Editing a nanobody against human KAT6B

The starting design is a nanobody that sits against a segment of the human histone acetyltransferase KAT6B, mainly through its CDR2 and CDR3 loops. Every structure and binding effect described here is computed, not measured.

Target sequence: GSHMDPIPICSFCLGTKESNREKKPEELLSCADCGSSGHPSCLKFCPELTTNVKALRWQCIECKTCSACRVQGRNADNMLFCDSCDRGFHMECCDPPLSRMPKGMWICQVCRPKKK

Starting nanobody: EVQLVESGGGLVQPGGSLRLSCAASGFTISSYTMAWFRQAPGKEREGVSGINPDSGVTYYADSVKGRFTISSDNAKNTVYLQMNSLRPEDTAVYYCARAGRPIFNPLLARFYRYWGKGTLVTVSS

Predicted complex (target, then binder):
Amino acid sequence: GSHMDPIPICSFCLGTKESNREKKPEELLSCADCGSSGHPSCLKFCPELTTNVKALRWQCIECKTCSACRVQGRNADNMLFCDSCDRGFHMECCDPPLSRMPKGMWICQVCRPKKK
Amino acid sequence: EVQLVESGGGLVQPGGSLRLSCAASGFTISSYTMAWFRQAPGKEREGVSGINPDSGVTYYADSVKGRFTISSDNAKNTVYLQMNSLRPEDTAVYYCARAGRPIFNPLLARFYRYWGKGTLVTVSS
């Protein structure tokens, strides 16, 4: 596996950590694999998601591997992304496995509250 | 409902020009990366050009750089592909697509969730 140094420029607005689209400071999120970076606002991450992602080894959508099986697989279109932590899971790797793409918000098995 | 409707394809002689349009409905194009892909018979679908309409950042495949120009009109919710100096190898069905999420490499087809039905461009004498 490769590890690229973080690129200090947002790929979406071309700003730095000193200037997002609103010309305000905003720290970049960087892919742990390829180093590509974006402001959370450009990635459309809400503050709660941003906080959780910063606590993880975050992968961009292009480098994302499934958190259960640890590969991208041939059909990345079947991967779900957790609205709480941005972990990826193939539909068949969910617990329970899913046969249909969920509508709306989806929270992965790692982030769901424990069952009682 | 998300819809993408391409238009502007046709038959053109080598060296000619065409302008493709992609009219979008069900979403605001300024919020999403938009791209053009093409597929020639017997070939895999390939990325041609992409745009982030909010920032105006554009991307081009090496094979079309300098000849094709992607643009958008947010007021009309429409993305365009101006194709100049057309060659026979540009013959393909051209598809407009919208990404599901922000992506760093906008020319990778596997990350696009929504597709138009395509418009045929034929470059032949």

Residues are numbered sequentially along each chain, not by an antibody scheme. In CDR3, R101 lies against target F81 and forms a salt bridge with target D86. P102 rests on target F12, L43 and K44, and I103 on target I61. F104 nestles among target S11, F12, S36, S37, W58 and C60. Binder F104 and N105 make backbone hydrogen bonds to target E62, while binder F111 covers target I61 and E62. In CDR2, D54 pairs with target R21, S55 hydrogen-bonds to the backbone of target F12, and V57 touches target L14.

All edits are to the binder. Each trial is made from, and compared with, the parent sequence, meaning the best design so far.

Trial 1. Y59->F with P102->V is predicted to be harmful. In the parent sequence, Y59 only grazes target S11, while P102 sits against target F12, L43 and K44. The variant cannot be placed reliably on the target. Valine lacks the ring with which proline restrains a loop, and phenylalanine lacks tyrosine's hydroxyl, so either loss could matter.

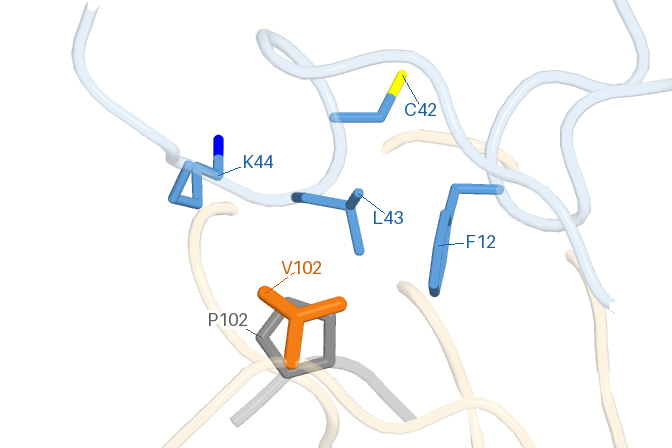
P102->V beside target F12, C42, L43 and K44, with the old side chain in gray, the new one in orange and target residues in blue. Throughout, dashed lines are the polar contacts of just the one model drawn; only those that persist from model to model count as bonds in the text.

Trial 2. For F104->Y with N105->R, the prediction is a harmful effect. Both original residues make backbone hydrogen bonds to target E62, and the F104 ring is closely surrounded. No dependable binding geometry emerges for the variant. An added hydroxyl may be hard to accommodate near target W58 and C60, or the long arginine may disturb the loop.

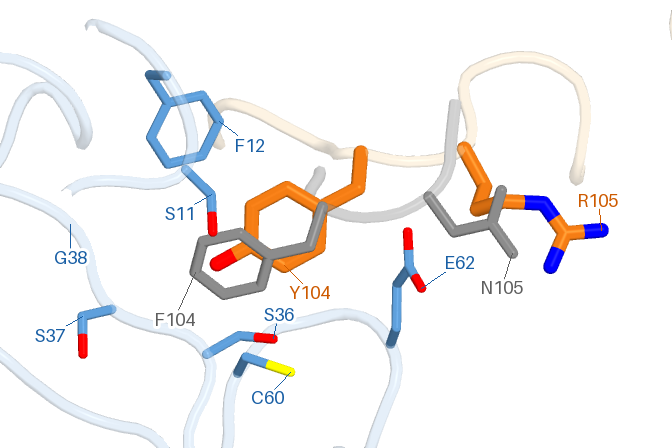
F104->Y and N105->R, with target residues including F12, S36, C60 and E62.

Trial 3. Together, D54->N and R101->S are predicted to be harmful. They remove the charges behind the salt bridges to target R21 and D86, and serine is too short to replace arginine's reach toward target F81. Those losses are a plausible cause, but the variant's placement is uncertain and this trial does not separate the edits.

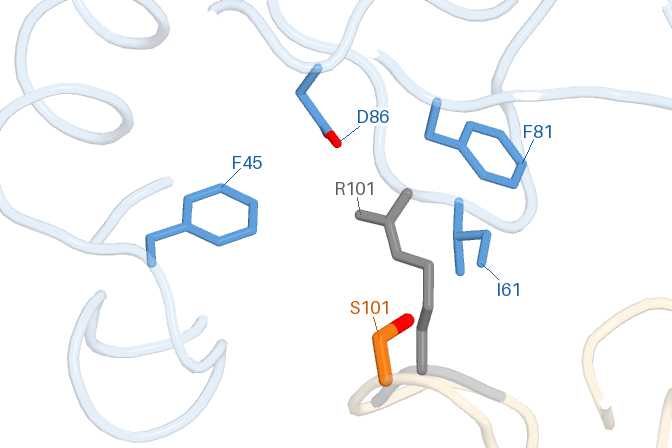
R101->S near target F45, I61, F81 and D86.

Trial 4. P102->W and N105->Y make a pair that is predicted to be harmful. Bulky aromatics replace the compact proline beside target L43 and the asparagine beside target E62. Crowding or a change of loop shape could be responsible, though there are no trustworthy new contacts to check.

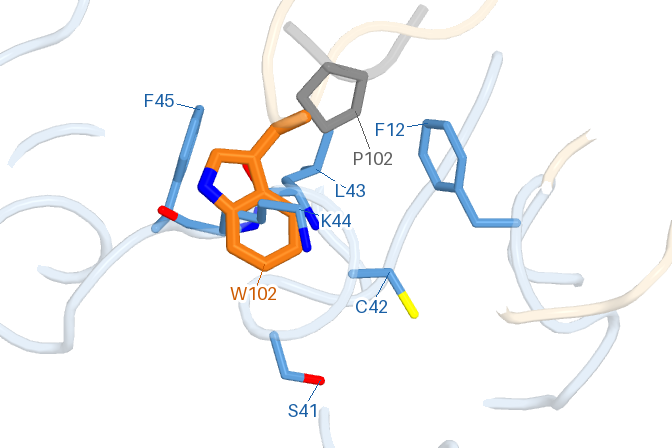
P102->W laid onto the earlier design's pose, beside target F12 and S41 through F45.

Trial 5. On its own, P102->Q is predicted to be harmful. A flexible, polar side chain replaces the ring that lies on target F12, L43 and K44, and the binder no longer has a well-defined position. Here the effect belongs to position 102 alone. Proline probably supplies both a small nonpolar surface and a backbone shape that positions its neighbours.

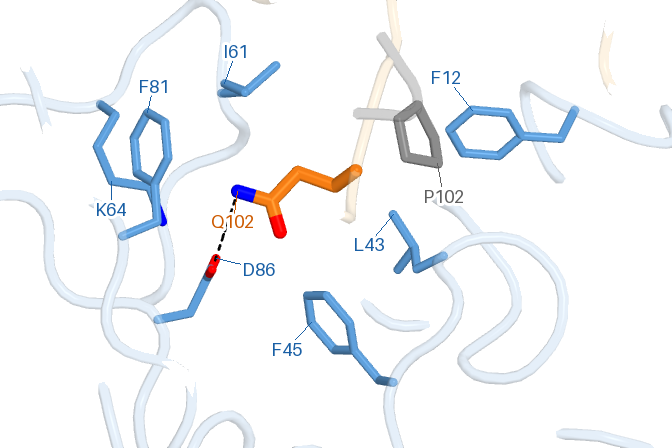
P102->Q with target residues including F12, L43, F45 and I61.

Trial 6. Combining R101->I with P102->I is predicted to be harmful. Isoleucine is nonpolar, as are target F81 and L43, but it can neither pair with target D86 nor restrain the backbone as proline does. The new contacts are unresolved. Hydrophobic character alone seems a poor substitute for this pair.

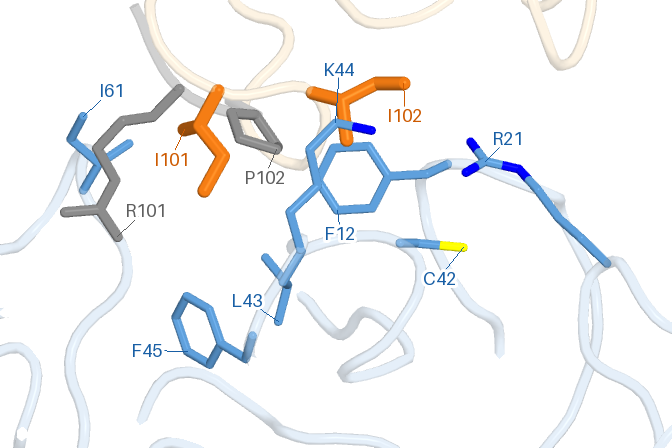
R101->I and P102->I overlaid on the earlier design's pose, with target residues including F12, L43, K44 and I61.

Trial 7. The edits I103->S and R110->S are predicted to be harmful together. Beforehand, I103 leans on target I61, whereas R110 only brushes target A76 and D77. Losing the nonpolar contact at 103 is the more obvious explanation, but with paired edits and no reliable model of the complex it remains a guess.

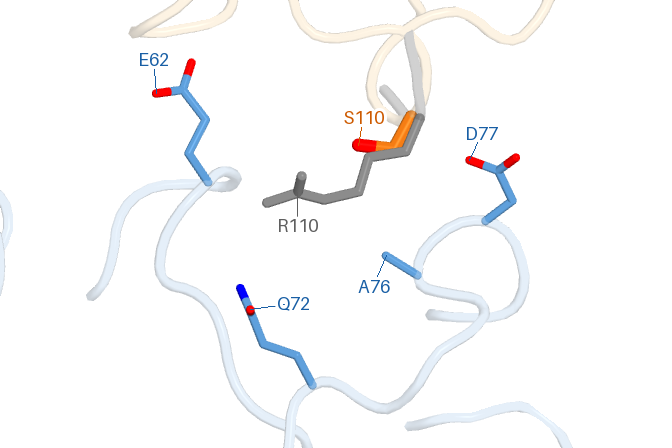
R110->S laid onto the earlier design's pose, near target E62, Q72, A76 and D77.

Trial 8. F104->M, made alone, is predicted to be harmful. Phenylalanine fills a site lined by target F12, W58, C60 and nearby serines, and with methionine the binder finds no convincing fit. Both side chains are hydrophobic, which suggests that the site favors the flat, rigid shape of the ring.

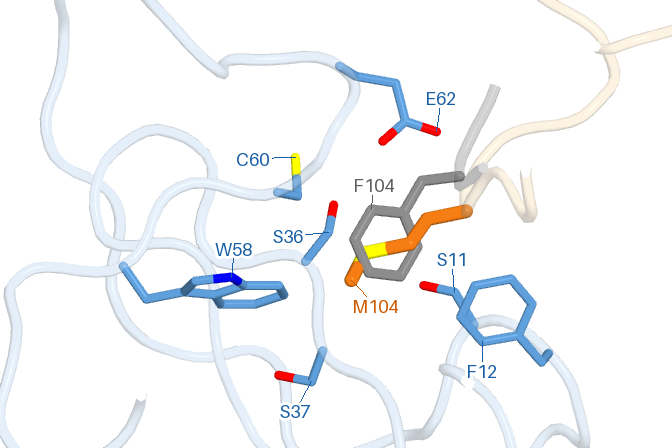
F104->M among target S11, F12, S36, S37, W58, C60 and E62.

Trial 9. When S55->R accompanies F104->M, the result is predicted to be harmful. The variant gives up both the ring at 104 and the serine that hydrogen-bonds to the backbone of target F12, and its position is unclear. The methionine could account for the result by itself, so all we learn about arginine is that it offers no rescue.

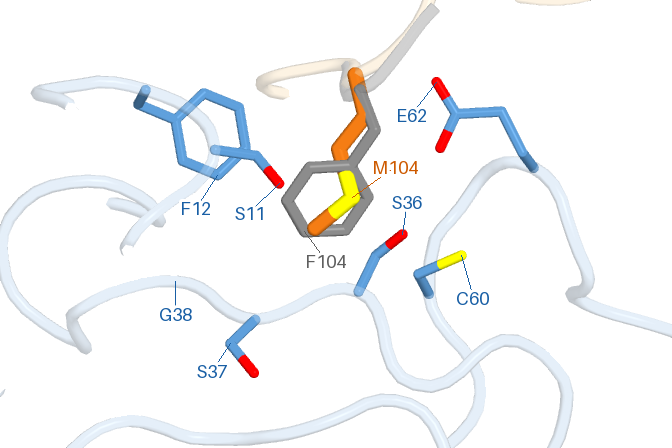
F104->M with target S11, F12, S36, S37, G38, C60 and E62.

Trial 10. A harmful effect is predicted for S55->R with R101->S. In the parent sequence, the small serine lies close to the backbone of target F12 and the long arginine reaches target D86. Exchanging them preserves net charge but yields no credible complex. Where the charge and bulk sit probably matters more than their totals.

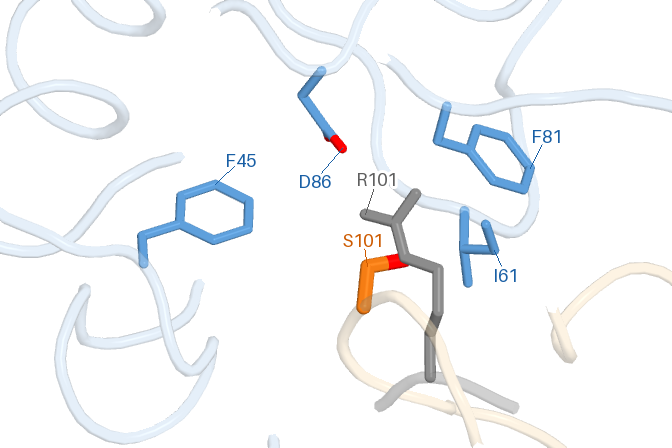
R101->S with target F45, I61, F81 and D86.

Trial 11. F104->Y paired with N105->G is predicted to be harmful, and the starting design remains the parent sequence. Glycine could in principle keep a backbone hydrogen bond to target E62, but it may loosen the loop, and the new contacts cannot be established. Tyrosine is common to this trial and trial 2, which casts suspicion on its hydroxyl without isolating it.

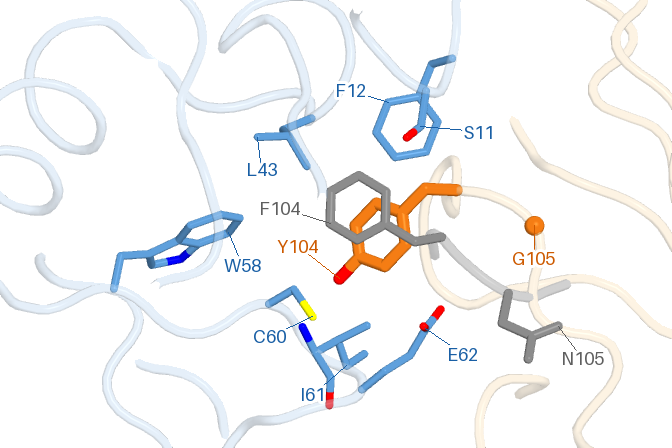
F104->Y and N105->G overlaid on the earlier design's pose, with target residues including F12, W58, C60 and E62.

Trial 12. F111->L is predicted to be helpful, and it enters the parent sequence. Leucine covers target I61 and E62 as phenylalanine does, while binder R110 gains a hydrogen bond to the backbone of target E62. The smaller side chain may let this part of the loop settle differently while keeping its nonpolar contact.

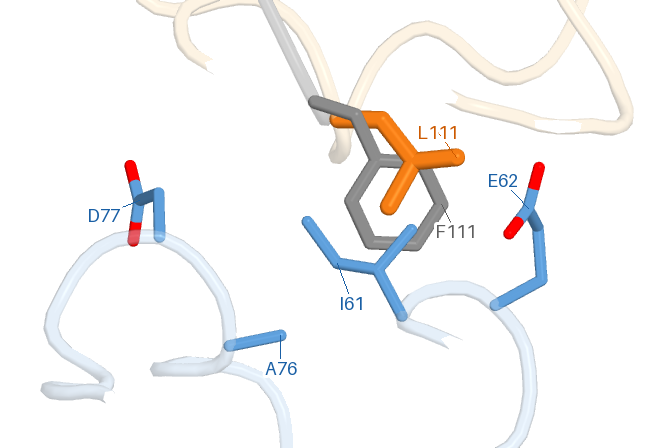
F111->L beside target I61, E62, A76 and D77.

Trial 13. The single edit I103->N is predicted to be harmful and is not kept. Isoleucine rests against target I61, whereas asparagine only skims target F12, I61 and E62. A polar amide is probably a poor partner for the hydrocarbon side chain of target I61. That reading also fits the serine in trial 7.

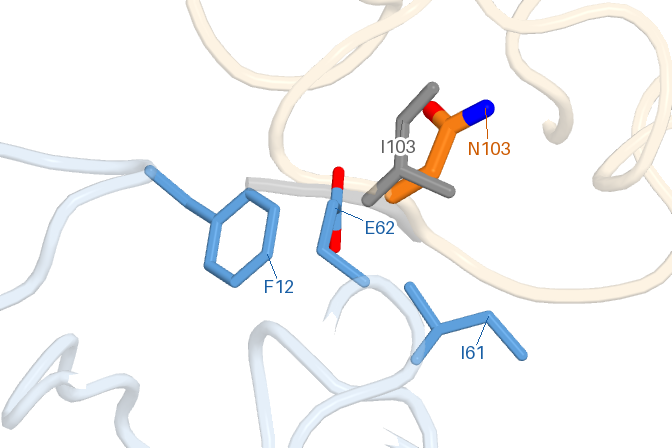
I103->N near target F12, I61 and E62.

Trial 14. N52->Y with D54->G is predicted to be very helpful, and both edits are carried forward. Asparagine at 52 already touches target F12, and tyrosine extends the contact to target S11. Glycine at 54 gives up the salt bridge and scarcely reaches target R21. A broad aromatic surface against target F12 may outweigh that loss, although glycine could also be letting the loop adjust.

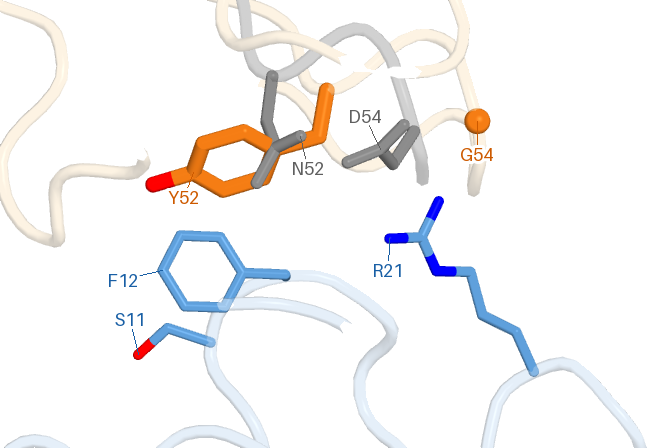
N52->Y and D54->G beside target S11, F12 and R21.

Trial 15. Made together, L111->F and R113->D are predicted to be helpful, and both join the parent sequence, undoing the edit of trial 12. Position 111 still covers target I61 and E62, and neither residue at 113 keeps a steady contact with the target. Elsewhere, binder V57 gains contact with target F12, and binder N105 loses its packing against target E62. The contacts at the edited positions do not explain the gain. The charge reversal may act indirectly, but neither edit can be credited alone.

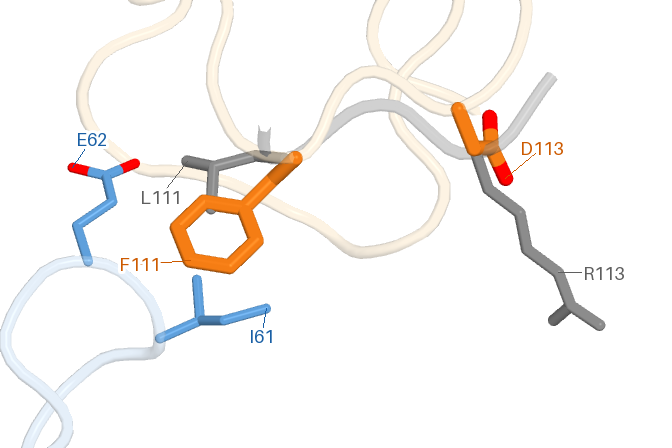
L111->F and R113->D, with target I61 and E62.

Trial 16. Y52->L is predicted to be very harmful, so tyrosine stays. Leucine still touches target F12, but binder V57 loses contact with target F12 and C13, and binder Y59 loses its hydrogen bond to the backbone of target S11. A new backbone hydrogen bond from binder P53 to target R21 evidently does not compensate. Tyrosine appears to help hold its CDR2 neighbours against the target.

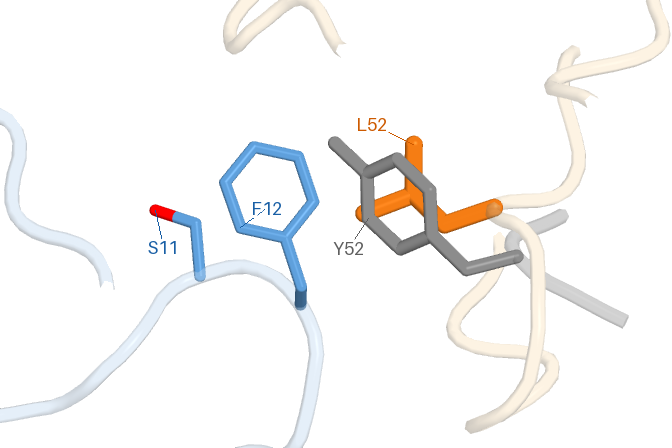
Y52->L next to target S11 and F12.

Trial 17. G54->D is predicted to be harmless, with essentially no change, and the parent sequence keeps glycine. Aspartate restores the salt bridge to target R21, while binder S31 loses a backbone hydrogen bond to target K44. These changes may offset each other, or the bridge may be worth little. Since either residue serves at 54, the large gain in trial 14 most likely comes from tyrosine at 52.

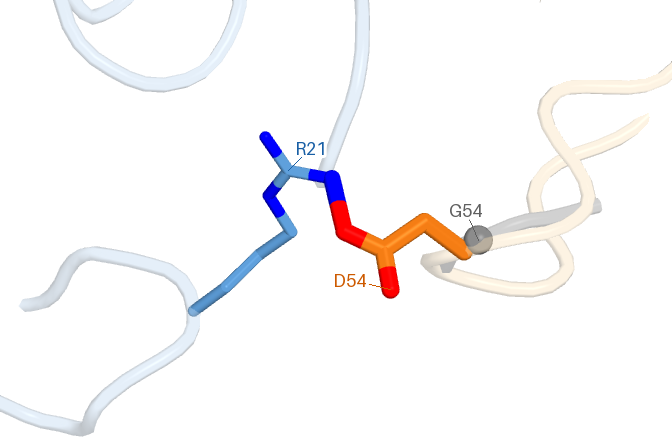
G54->D beside target R21.

Trial 18. The combination of Y52->T and Y59->R is predicted to be harmful, and neither edit is kept. Threonine touches target F12 and hydrogen-bonds to its backbone, and binder P53 gains a backbone hydrogen bond to target R21. However, binder S55 loses its bond to target F12, and arginine at 59 makes no lasting contact where tyrosine bonds to the backbone of target S11. The new hydrogen bonds seem not to repay the lost ones and the missing rings, though either edit could be responsible.

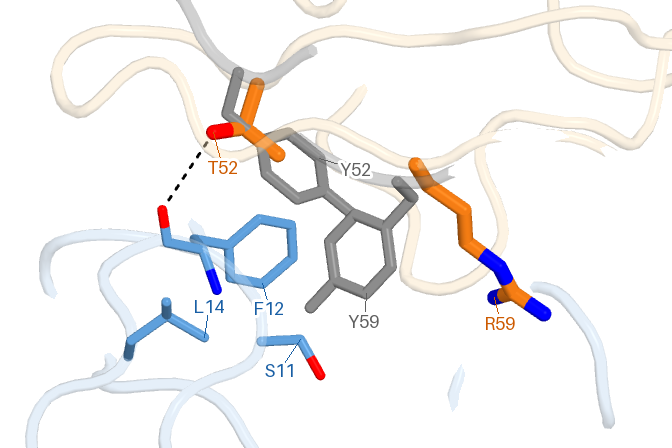
Y52->T and Y59->R near target S11, F12 and L14.

The best design overall comes from trial 15 and is predicted to be far better than the start. It carries N52->Y, D54->G and R113->D, with position 111 back at phenylalanine, and its interface is modelled with confidence.

Final nanobody: EVQLVESGGGLVQPGGSLRLSCAASGFTISSYTMAWFRQAPGKEREGVSGIYPGSGVTYYADSVKGRFTISSDNAKNTVYLQMNSLRPEDTAVYYCARAGRPIFNPLLARFYDYWGKGTLVTVSS

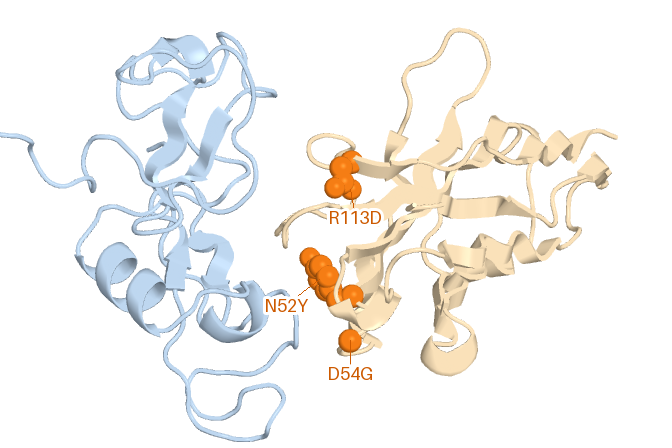
The whole final complex, with the target in pale blue, the binder in pale orange and the side chains that differ from the start as orange spheres.

Against this target, the predictions favor keeping the core of CDR3 intact. That means a long, positive R101 reaching target F81 and D86, a compact P102 on target F12, L43 and K44, a nonpolar I103 on target I61, and the plain aromatic ring of F104 beside target W58 and C60. Binder F104 and N105 add backbone hydrogen bonds to target E62. Single edits support the preferences at 102, 103 and 104, while those at 101 and 105 rest on paired edits. At binder position 111, either leucine or phenylalanine covers target I61 and E62.

In CDR2, the predictions favor tyrosine at 52 against target F12, supported by nonpolar contact from binder V57 and by hydrogen bonds from binder S55 and Y59 to the target backbone. Position 54 accepts glycine or aspartate, so the salt bridge to target R21 appears optional, and the contribution of binder D113 remains unexplained. The predictions argue against leucine at 52, replacing the proline at 102, small polar residues at 103, and methionine or, less certainly, tyrosine at 104.